# Designing a minibinder for CheW, one edit at a time

CheW is an adaptor protein that helps link bacterial chemoreceptors to the kinase CheA. The target here is a CheW from Bacillota, and its sequence may be one domain of the protein.

Target sequence: MKKVAEKQFVVFKLGDEYYGFDILNIQEITRYQKPTLLPNMPDYMEGIINLRGNIIPVINLRKKFNMHEGQVTEESRIIVADVHQQKIGILVDAVSRVAKINEEEIEAYQETDLDYKARYISGLAKKENEIIILLNPYILIGESQTAVGV

The binder is a 70-residue minibinder.

Starting design: YSNKYFSVLIVEDKYMVVKNKKGVYAEIEADLKNIDEDNLEEFVEFDEELTEEQKKEIIELMKKALKEYQ

Co-folded model of the target and the binder:
């Protein structure tokens, strides 16, 4: 690693907000594929996709966070994360870039903000005029894995 | 884009990284459309703790990923 305290995050958009996942948890980023619906899935589950022979469940992060419903566009991406030895796709509005963030640049998120997203947030990074909301993919994806029953 | 020790991730034509669960070992931060097998090594930034054998393995993995990407 270049620096002990520096981490790389894939920065993505949901609406007008920027979020980040630690790059070490991401297997790949692919364009949207229309998932196959399965019966009895929660609302935030889009279905499953076949990615080069792997069957991957896809969650809609806007729906998971109870945000305004968006539309799939040519900028939409599925971020494939590898968590608990399972691959899970995460539908996002767009992938922006990779940010290199020192731990000194990460501010703690106060849980008193009463945001439904609060328990998934590992910290906040400030870059230029924008805040990047850093997510804990273990907690986020672990709950979604339980809902799918895989 | 992986072998038993490393995997490769490409982000939006702008970034390629070789990593595993323990960390990042190599990266390219440049427009990937301007890179091919012949000039790829010029753009790679390696982690300082790699052996020459590991660097050779990583370069070959990056070349394979770039070829499939293009």
């Amino acid at each position: 690693m270049k620096k002990v305290a520096e981490k790389q995050f894939v920065v993505f958009k949901l609406g007008d907000e920027y979020y980040g996942f630690d790059i070490l948890n991401i297997q790949e980023i692919t364009r949207y594929q229309k998932p196959t619906l399965l019966p009895n899935m929660p609302d935030y589950m889009e279905g499953i996709i076949n990615l080069r022979g792997n069957i991957i469940p896809v969650i809609n992060l806007r729906k998971k966070f109870n945000m305004h419903e968006g539309q799939v566009t040519e900028e939409s991406r599925i971020i494939v994360a590898d968590v608990h030895q399972q691959k899970i796709g995460i539908l996002v509005d767009a992938v922006s870039r990779v940010a290199k963030i020192n731990e000194e640049e990460i501010e703690a998120y106060q849980e008193t903000d009463l945001d439904y997203k609060a328990r998934y947030i590992s910290g906040l990074a400030k870059k230029e005029n924008e805040i990047i909301i850093l997510l804990n993919p273990y907690i986020l994806i672990g709950e979604s894995q339980t809902a799918v029953g895989v | 884009y992986s072998n038993k020790y490393f995997s490769v991730l490409i982000v939006e034509d702008k970034y390629m990284v070789v990593k595993n669960k323990k960390g990042v070992y190599a990266e390219i931060e440049a427009d990937l459309k301007n890179i091919d097998e012949d000039n790829l090594e010029e753009f790679v930034e390696f982690d300082e703790e790699l052996t020459e054998e590991q660097k050779k393995e990583i370069i070959e993995l990056m070349k394979k990923a770039l070829k499939e990407y293009q």

Every structure and every ranking below comes from computation; nothing has been measured in a laboratory.

The target site mixes greasy and charged surface. I23 and L24 lie in a helix, I26 in a loop, and I29, V95 and V98 in strands. Around them sit polar or charged residues, including Q8, R77, R97 and K100.

In the starting model, the binder meets this site mostly through its first strands. Binder L9 and V11 cover target hydrophobics, and V17 touches I23. Binder K19 reaches the I23 and L24 region. Two binder acids pair with target bases: E12 with R77, and E27 with K100.

Each design below is compared with the reference, meaning the best design so far. Edits are carried forward only when their design ranks above it. Before reading each answer, try a guess.

## N20W and E27Q

What happens when N20W, on strand 2, is combined with E27Q, on strand 3? The design ranks far lower than the reference, which stays unchanged. Binder E27 had a salt bridge with target K100; Q27 only brushes K100 and Q8. W20 finds no lasting partner on the target, and K19 loses its packing against I23. Losing the charge at 27 probably hurts, though the two edits can't be separated.

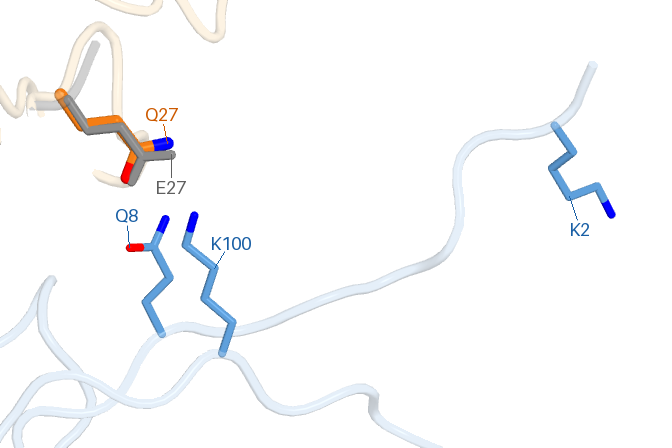
E27Q on the binder, with the old side chain in gray, the new one in orange, and target residues K2, Q8 and K100 in blue. Only one of the repeated predictions is pictured each time, with dashes for its possible hydrogen bonds; the text counts only contacts that most of the models share.

## V17F

Can strand 2 use a larger, aromatic side chain at position 17? With V17F, the design outperforms the reference in silico and becomes the new reference. V17 touched only target I23, while F17 covers I23, Q8 and V98. Neighboring Y15 also gains packing on R97 and a side-chain hydrogen bond to the backbone of V98. The likely reason is size: a bigger hydrophobic group covers more of this greasy surface.

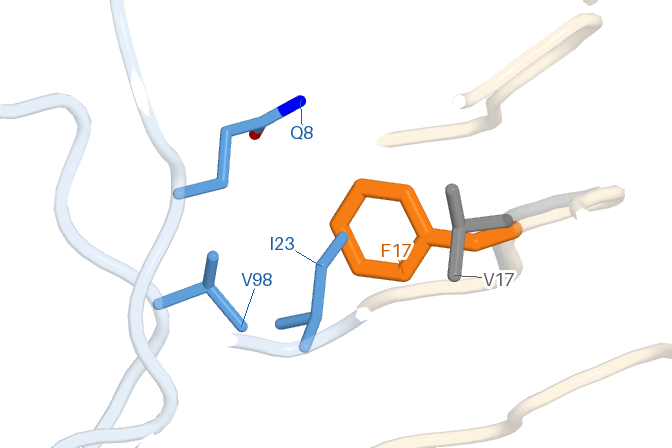
V17F on the binder, beside target residues Q8, I23 and V98.

## S2R and K64E

How do S2R, in the N-terminal loop, and K64E, on helix 2, fare together? This design ranks higher, so R2 and E64 join F17 in the reference. The contacts don't explain why. Residue 64 doesn't touch the target before or after the edit, and R2 sits near target K87, which carries the same positive charge. Neither edit can be given the credit.

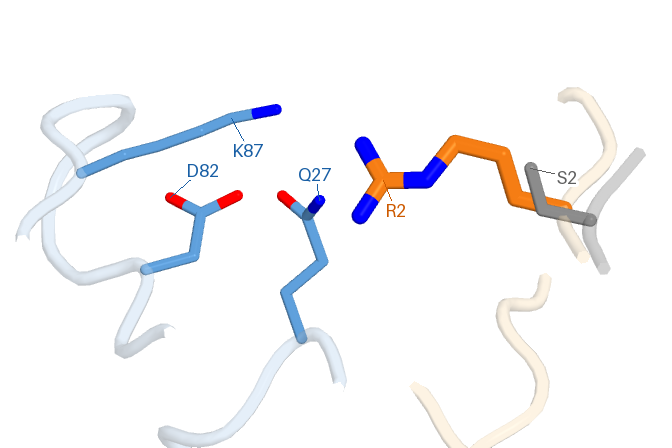
S2R on the binder, near target residues Q27, D82 and K87.

## Y15R, F17G and E27D

What if three contact positions change at once, with Y15R and F17G on strand 2 and E27D on strand 3? The modelled interaction gets much weaker, and the reference stands. R15 gains a hydrogen bond to target Q8 and keeps V98, but loses R97 and the bond to V98's backbone. G17 has no side chain to cover Q8, I23 or V98. D27, still acidic but shorter, no longer holds its salt bridge with K100. Lost hydrophobic cover is a plausible cause, but the three edits are entangled.

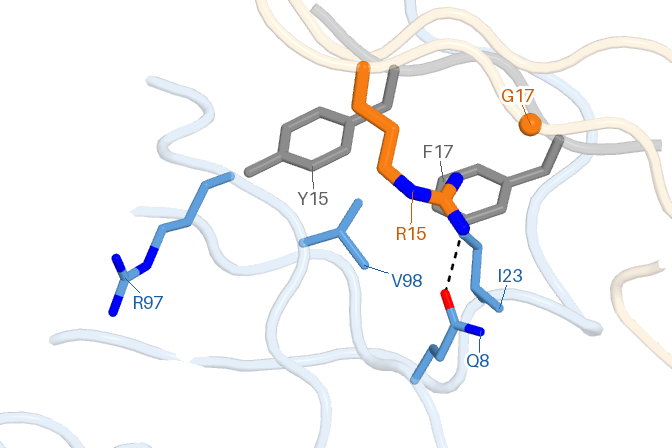
Y15R and F17G on the binder, with target residues Q8, I23, R97 and V98.

## R2H, V11I and F17Q

Would R2H, V11I and F17Q make a better set? Again the design falls far below the reference. Q17 hydrogen-bonds to target Q8 and still touches I23, but it no longer covers V98. I11 keeps I29 and also loses V98. H2 drops the like-charge approach to K87, with no visible benefit. One inference is that a polar side chain at 17 suits the greasy surface less well than phenylalanine, though any of the three edits could contribute.

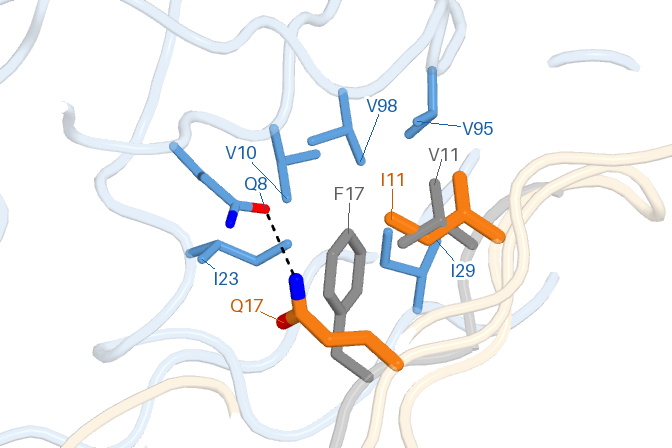
V11I and F17Q on the binder, with target residues Q8, V10, I23, I29, V95 and V98.

## K19Y and K21S

Could K19Y at the end of strand 2, with K21S in the loop after it, serve the site better? The design underperforms the reference in silico. K19 had packed on target I23 and L24, with hydrogen bonds to the backbones of I23 and I26. Y19 keeps only L24 and the I26 bond. S21 touches L24 as lightly as K21 did. The lost lysine contacts at 19 may account for the drop, but K21S came along too.

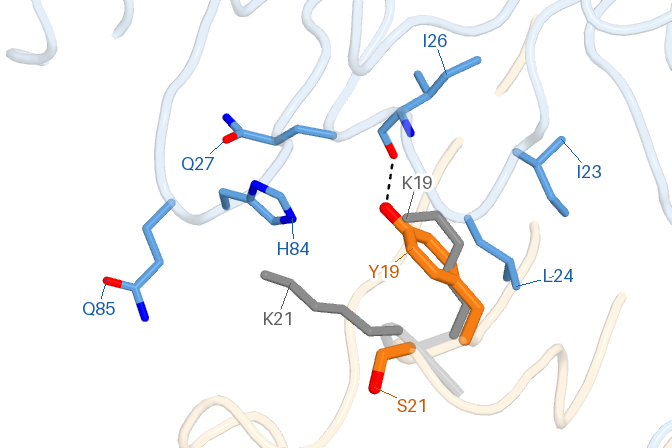
K19Y and K21S on the binder, near target residues I23, L24, I26, Q27, H84 and Q85.

## E12N and E27Y

Can the two acidic positions do without their charge, using E12N in a loop and E27Y on strand 3? The design ranks lower. N12 makes new hydrogen bonds to the backbones of target V95 and S96, but the salt bridge with R77 is gone. Y27 loses both the salt bridge with K100 and the hydrogen bond to Q8. Giving up two opposite-charge pairs is the likely cost, and the shares can't be divided.

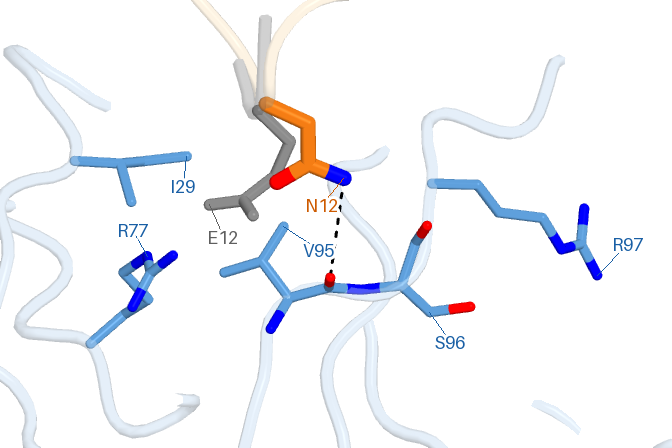
E12N on the binder, with target residues I29, R77, V95, S96 and R97.

## L9F

Phenylalanine took valine's place at 17; what does L9F do on strand 1? This design ranks far lower, and the edit stands alone, so the drop belongs to it. The contacts look richer, not poorer: L9 touched target I23, I26 and E28, while F9 adds V10, Q27 and I29. Elsewhere, E27 loses its bond to Q8. Perhaps the bulkier ring fits this spot poorly, but the contact list doesn't show it.

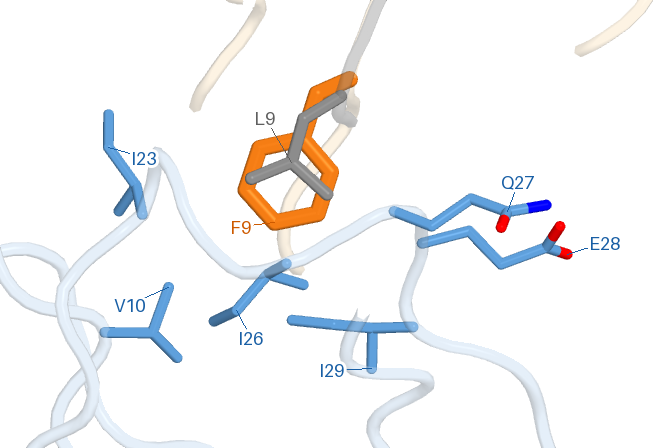
L9F on the binder, surrounded by target residues V10, I23, I26, Q27, E28 and I29.

## I35V

Does I35V, a small trim in a loop, shift the ranking? It comes out level with the reference, which is kept. Neither side chain reaches the target, and both are hydrophobic, so a flat result is unsurprising.

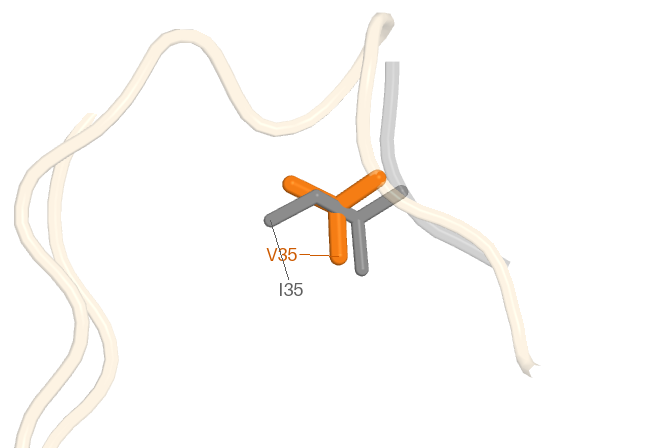
I35V on the binder, where no target residue is close enough to be drawn.

## E49D

And E49D, which shortens an acidic side chain in another loop? The ranking is essentially unchanged, and the reference stays. Position 49 has no target contact in either form, and the negative charge is preserved.

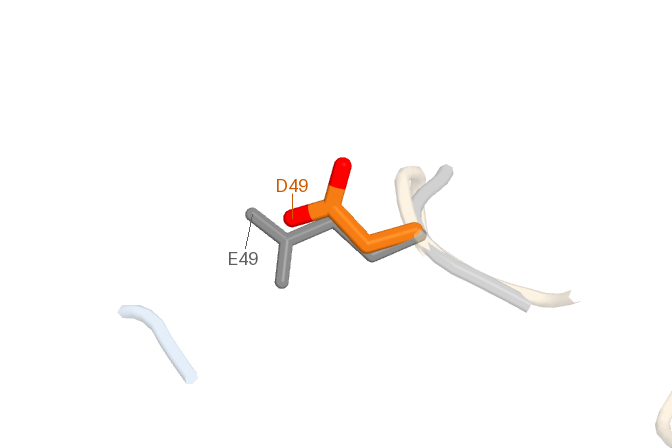
E49D on the binder, where no target residue is close enough to be drawn.

## E12K and K21S

What if the charge at position 12 is reversed, with E12K made alongside K21S? The modelled interaction gets weaker. E12 paired with target R77 and packed on V95; K12 lies along V95 and S96 without that pairing. A positive side chain can't form a salt bridge with an arginine, which probably matters more than S21's light, unchanged touch on L24.

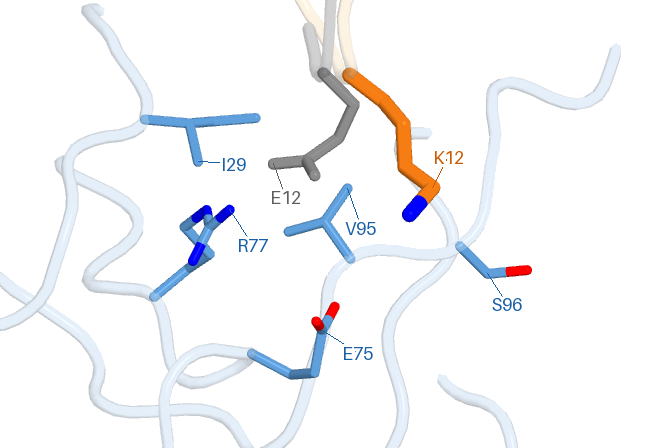
E12K on the binder, with target residues I29, E75, R77, V95 and S96.

## E12A

Now position 12 alone: what does E12A do? It ranks below the reference, and here no second edit blurs the answer. A12 loses the R77 salt bridge and only grazes V95 and S96, while V11 gains a contact with V10. The simplest inference is that the acidic side chain at 12 earns its place by pairing with R77.

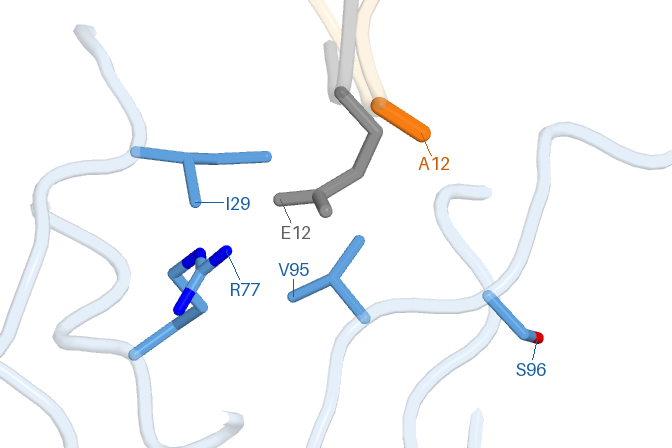
E12A on the binder, with target residues I29, R77, V95 and S96.

## Y15E and K21D

Target R97 is positively charged, so could Y15E, made with K21D, exploit it? The design drops far below the reference. E15 keeps V98, including the hydrogen bond to its backbone, but forms no salt bridge with R97 and loses Y15's packing there. F17 also loses Q8, and V24 loses I23. Losing the aromatic ring is a reasonable suspect, although K21D may share the blame.

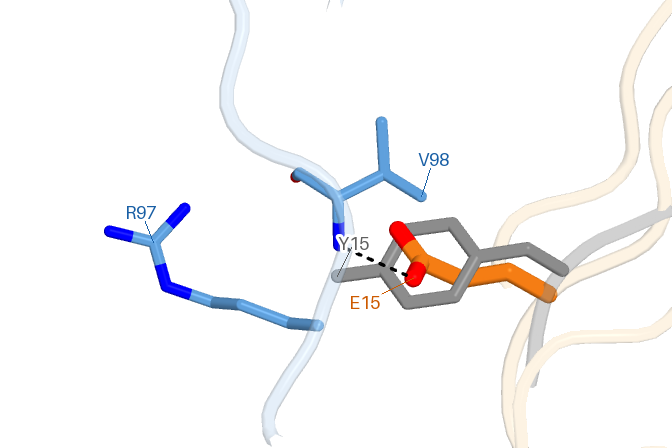
Y15E on the binder, beside target residues R97 and V98.

## Y1M, Y5N and E49D

Can Y1M and Y5N, near the N-terminus, combined with E49D, change the ranking? This design outperforms the reference, and M1, N5 and D49 are carried forward. None of the three positions touches the target before or after, so contacts offer no explanation. E49D made no difference alone, which points toward the other two edits or the combination without settling it.

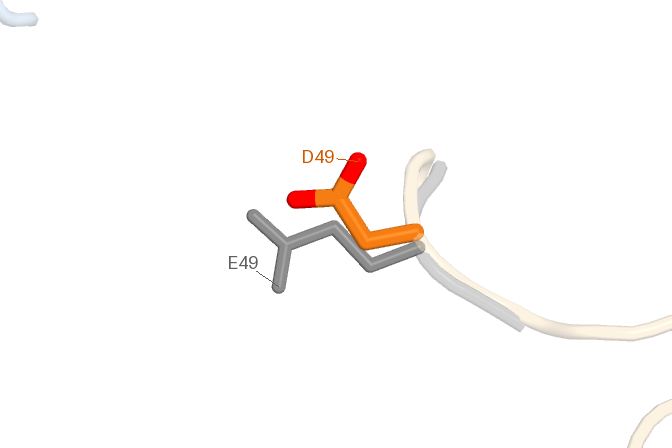
E49D on the binder, where no target residue is close enough to be drawn.

## L9R and F17Y

How does the site take L9R on strand 1 together with F17Y on strand 2? The design ranks far lower. Neither new side chain is placed reliably in the model, so their contacts can't be read. Putting a positive charge where leucine met I23 and I26 is a likely problem, but the effect of F17Y remains unknown.

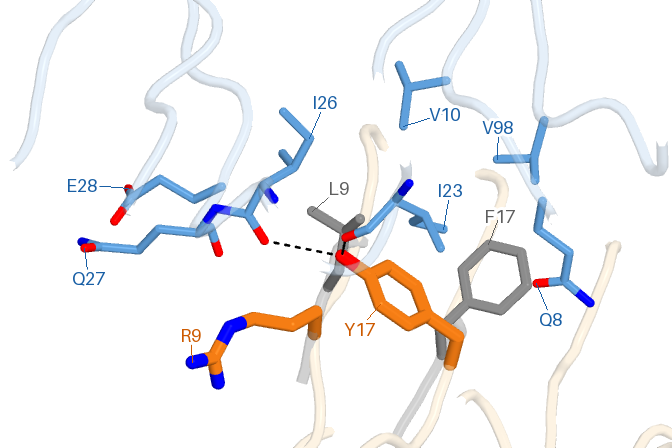
L9R and F17Y on the binder, with target residues Q8, V10, I23, I26, Q27, E28 and V98.

## L9S and I59V

What about a small polar residue, L9S, paired with I59V on helix 2? The modelled interaction gets much weaker. S9 hydrogen-bonds to the backbones of target I26 and Q27, but leucine's packing on I23, I26 and E28 disappears. K19 and V24 also lose contacts with I23. Residue 59 never touches the target, so the lost hydrophobic cover at 9 is the likelier cause.

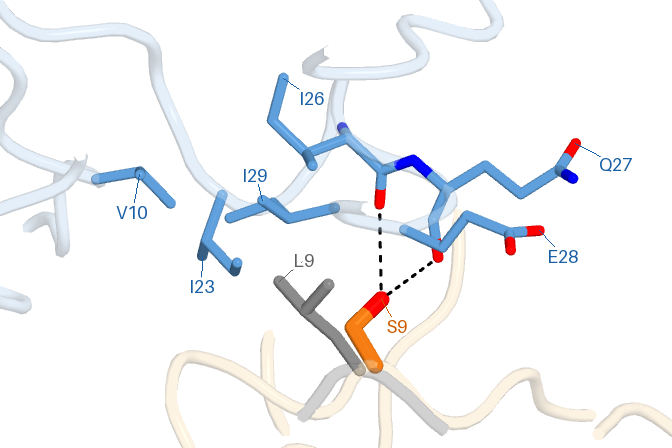
L9S on the binder, with target residues V10, I23, I26, Q27, E28 and I29.

## Y15T, M16F and N20S

Finally, can strand 2 take Y15T, M16F and N20S at once? It ranks far below the reference. T15 still touches V98 but loses R97 and the hydrogen bond to V98's backbone. Residue 16 has no target contact in either form, and S20 grazes L24 just as N20 did. A new salt bridge between R2 and target D82 doesn't rescue the ranking. The smaller, non-aromatic side chain at 15 is a plausible cause, not an isolated one.

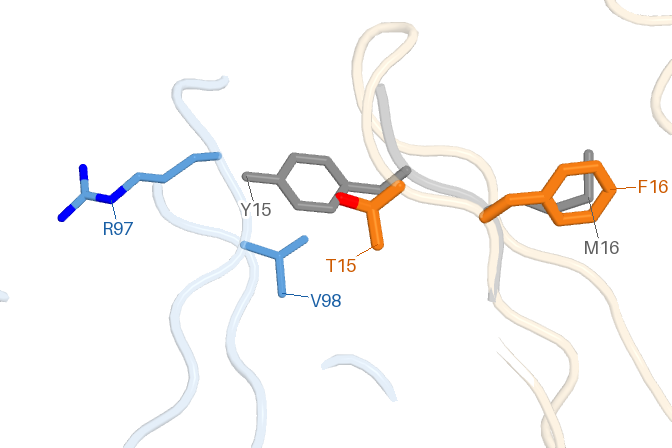
Y15T and M16F on the binder, near target residues R97 and V98.

## The overall best design

The best design is the last reference, carrying Y1M, S2R, Y5N, V17F, E49D and K64E. It is predicted to be far better than the starting design.

Final design: MRNKNFSVLIVEDKYMFVKNKKGVYAEIEADLKNIDEDNLEEFVEFDEDLTEEQKKEIIELMKEALKEYQ

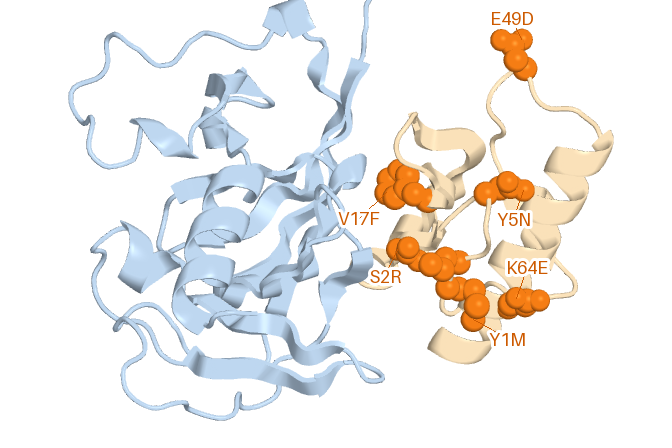
The whole final complex, with the target in pale blue, the binder in pale orange, and side chains that differ from the start as orange spheres.

## What this target wants from a binder

The predictions favor hydrophobic cover over the I23, I26 and V98 region, framed by well-placed charges. At position 9, leucine is preferred: phenylalanine alone does much worse, and designs with serine or arginine also fall. At 17, phenylalanine beats valine in a clean comparison, while designs with glycine, glutamine or tyrosine do worse alongside other edits. Tyrosine at 15 appears valuable for reaching both R97 and V98, though its replacements were never tested alone.

Charge matters at the edges. Position 12 wants an acid facing R77, as the alanine edit shows most directly. Glutamate at 27 suits K100 and Q8; even aspartate lost the salt bridge, but always in company with other edits. Lysine at 19 looks worth keeping, with the same caution. V11 and V24 add hydrophobic contacts, but V11 was changed only within a group and V24 not at all.

What should be avoided? Polar or charged replacements at 9, loss of the acid at 12, and the assumption that more contacts mean a better design: L9F argues against that. Positions away from the interface can still shift the ranking, for reasons these contacts don't reveal.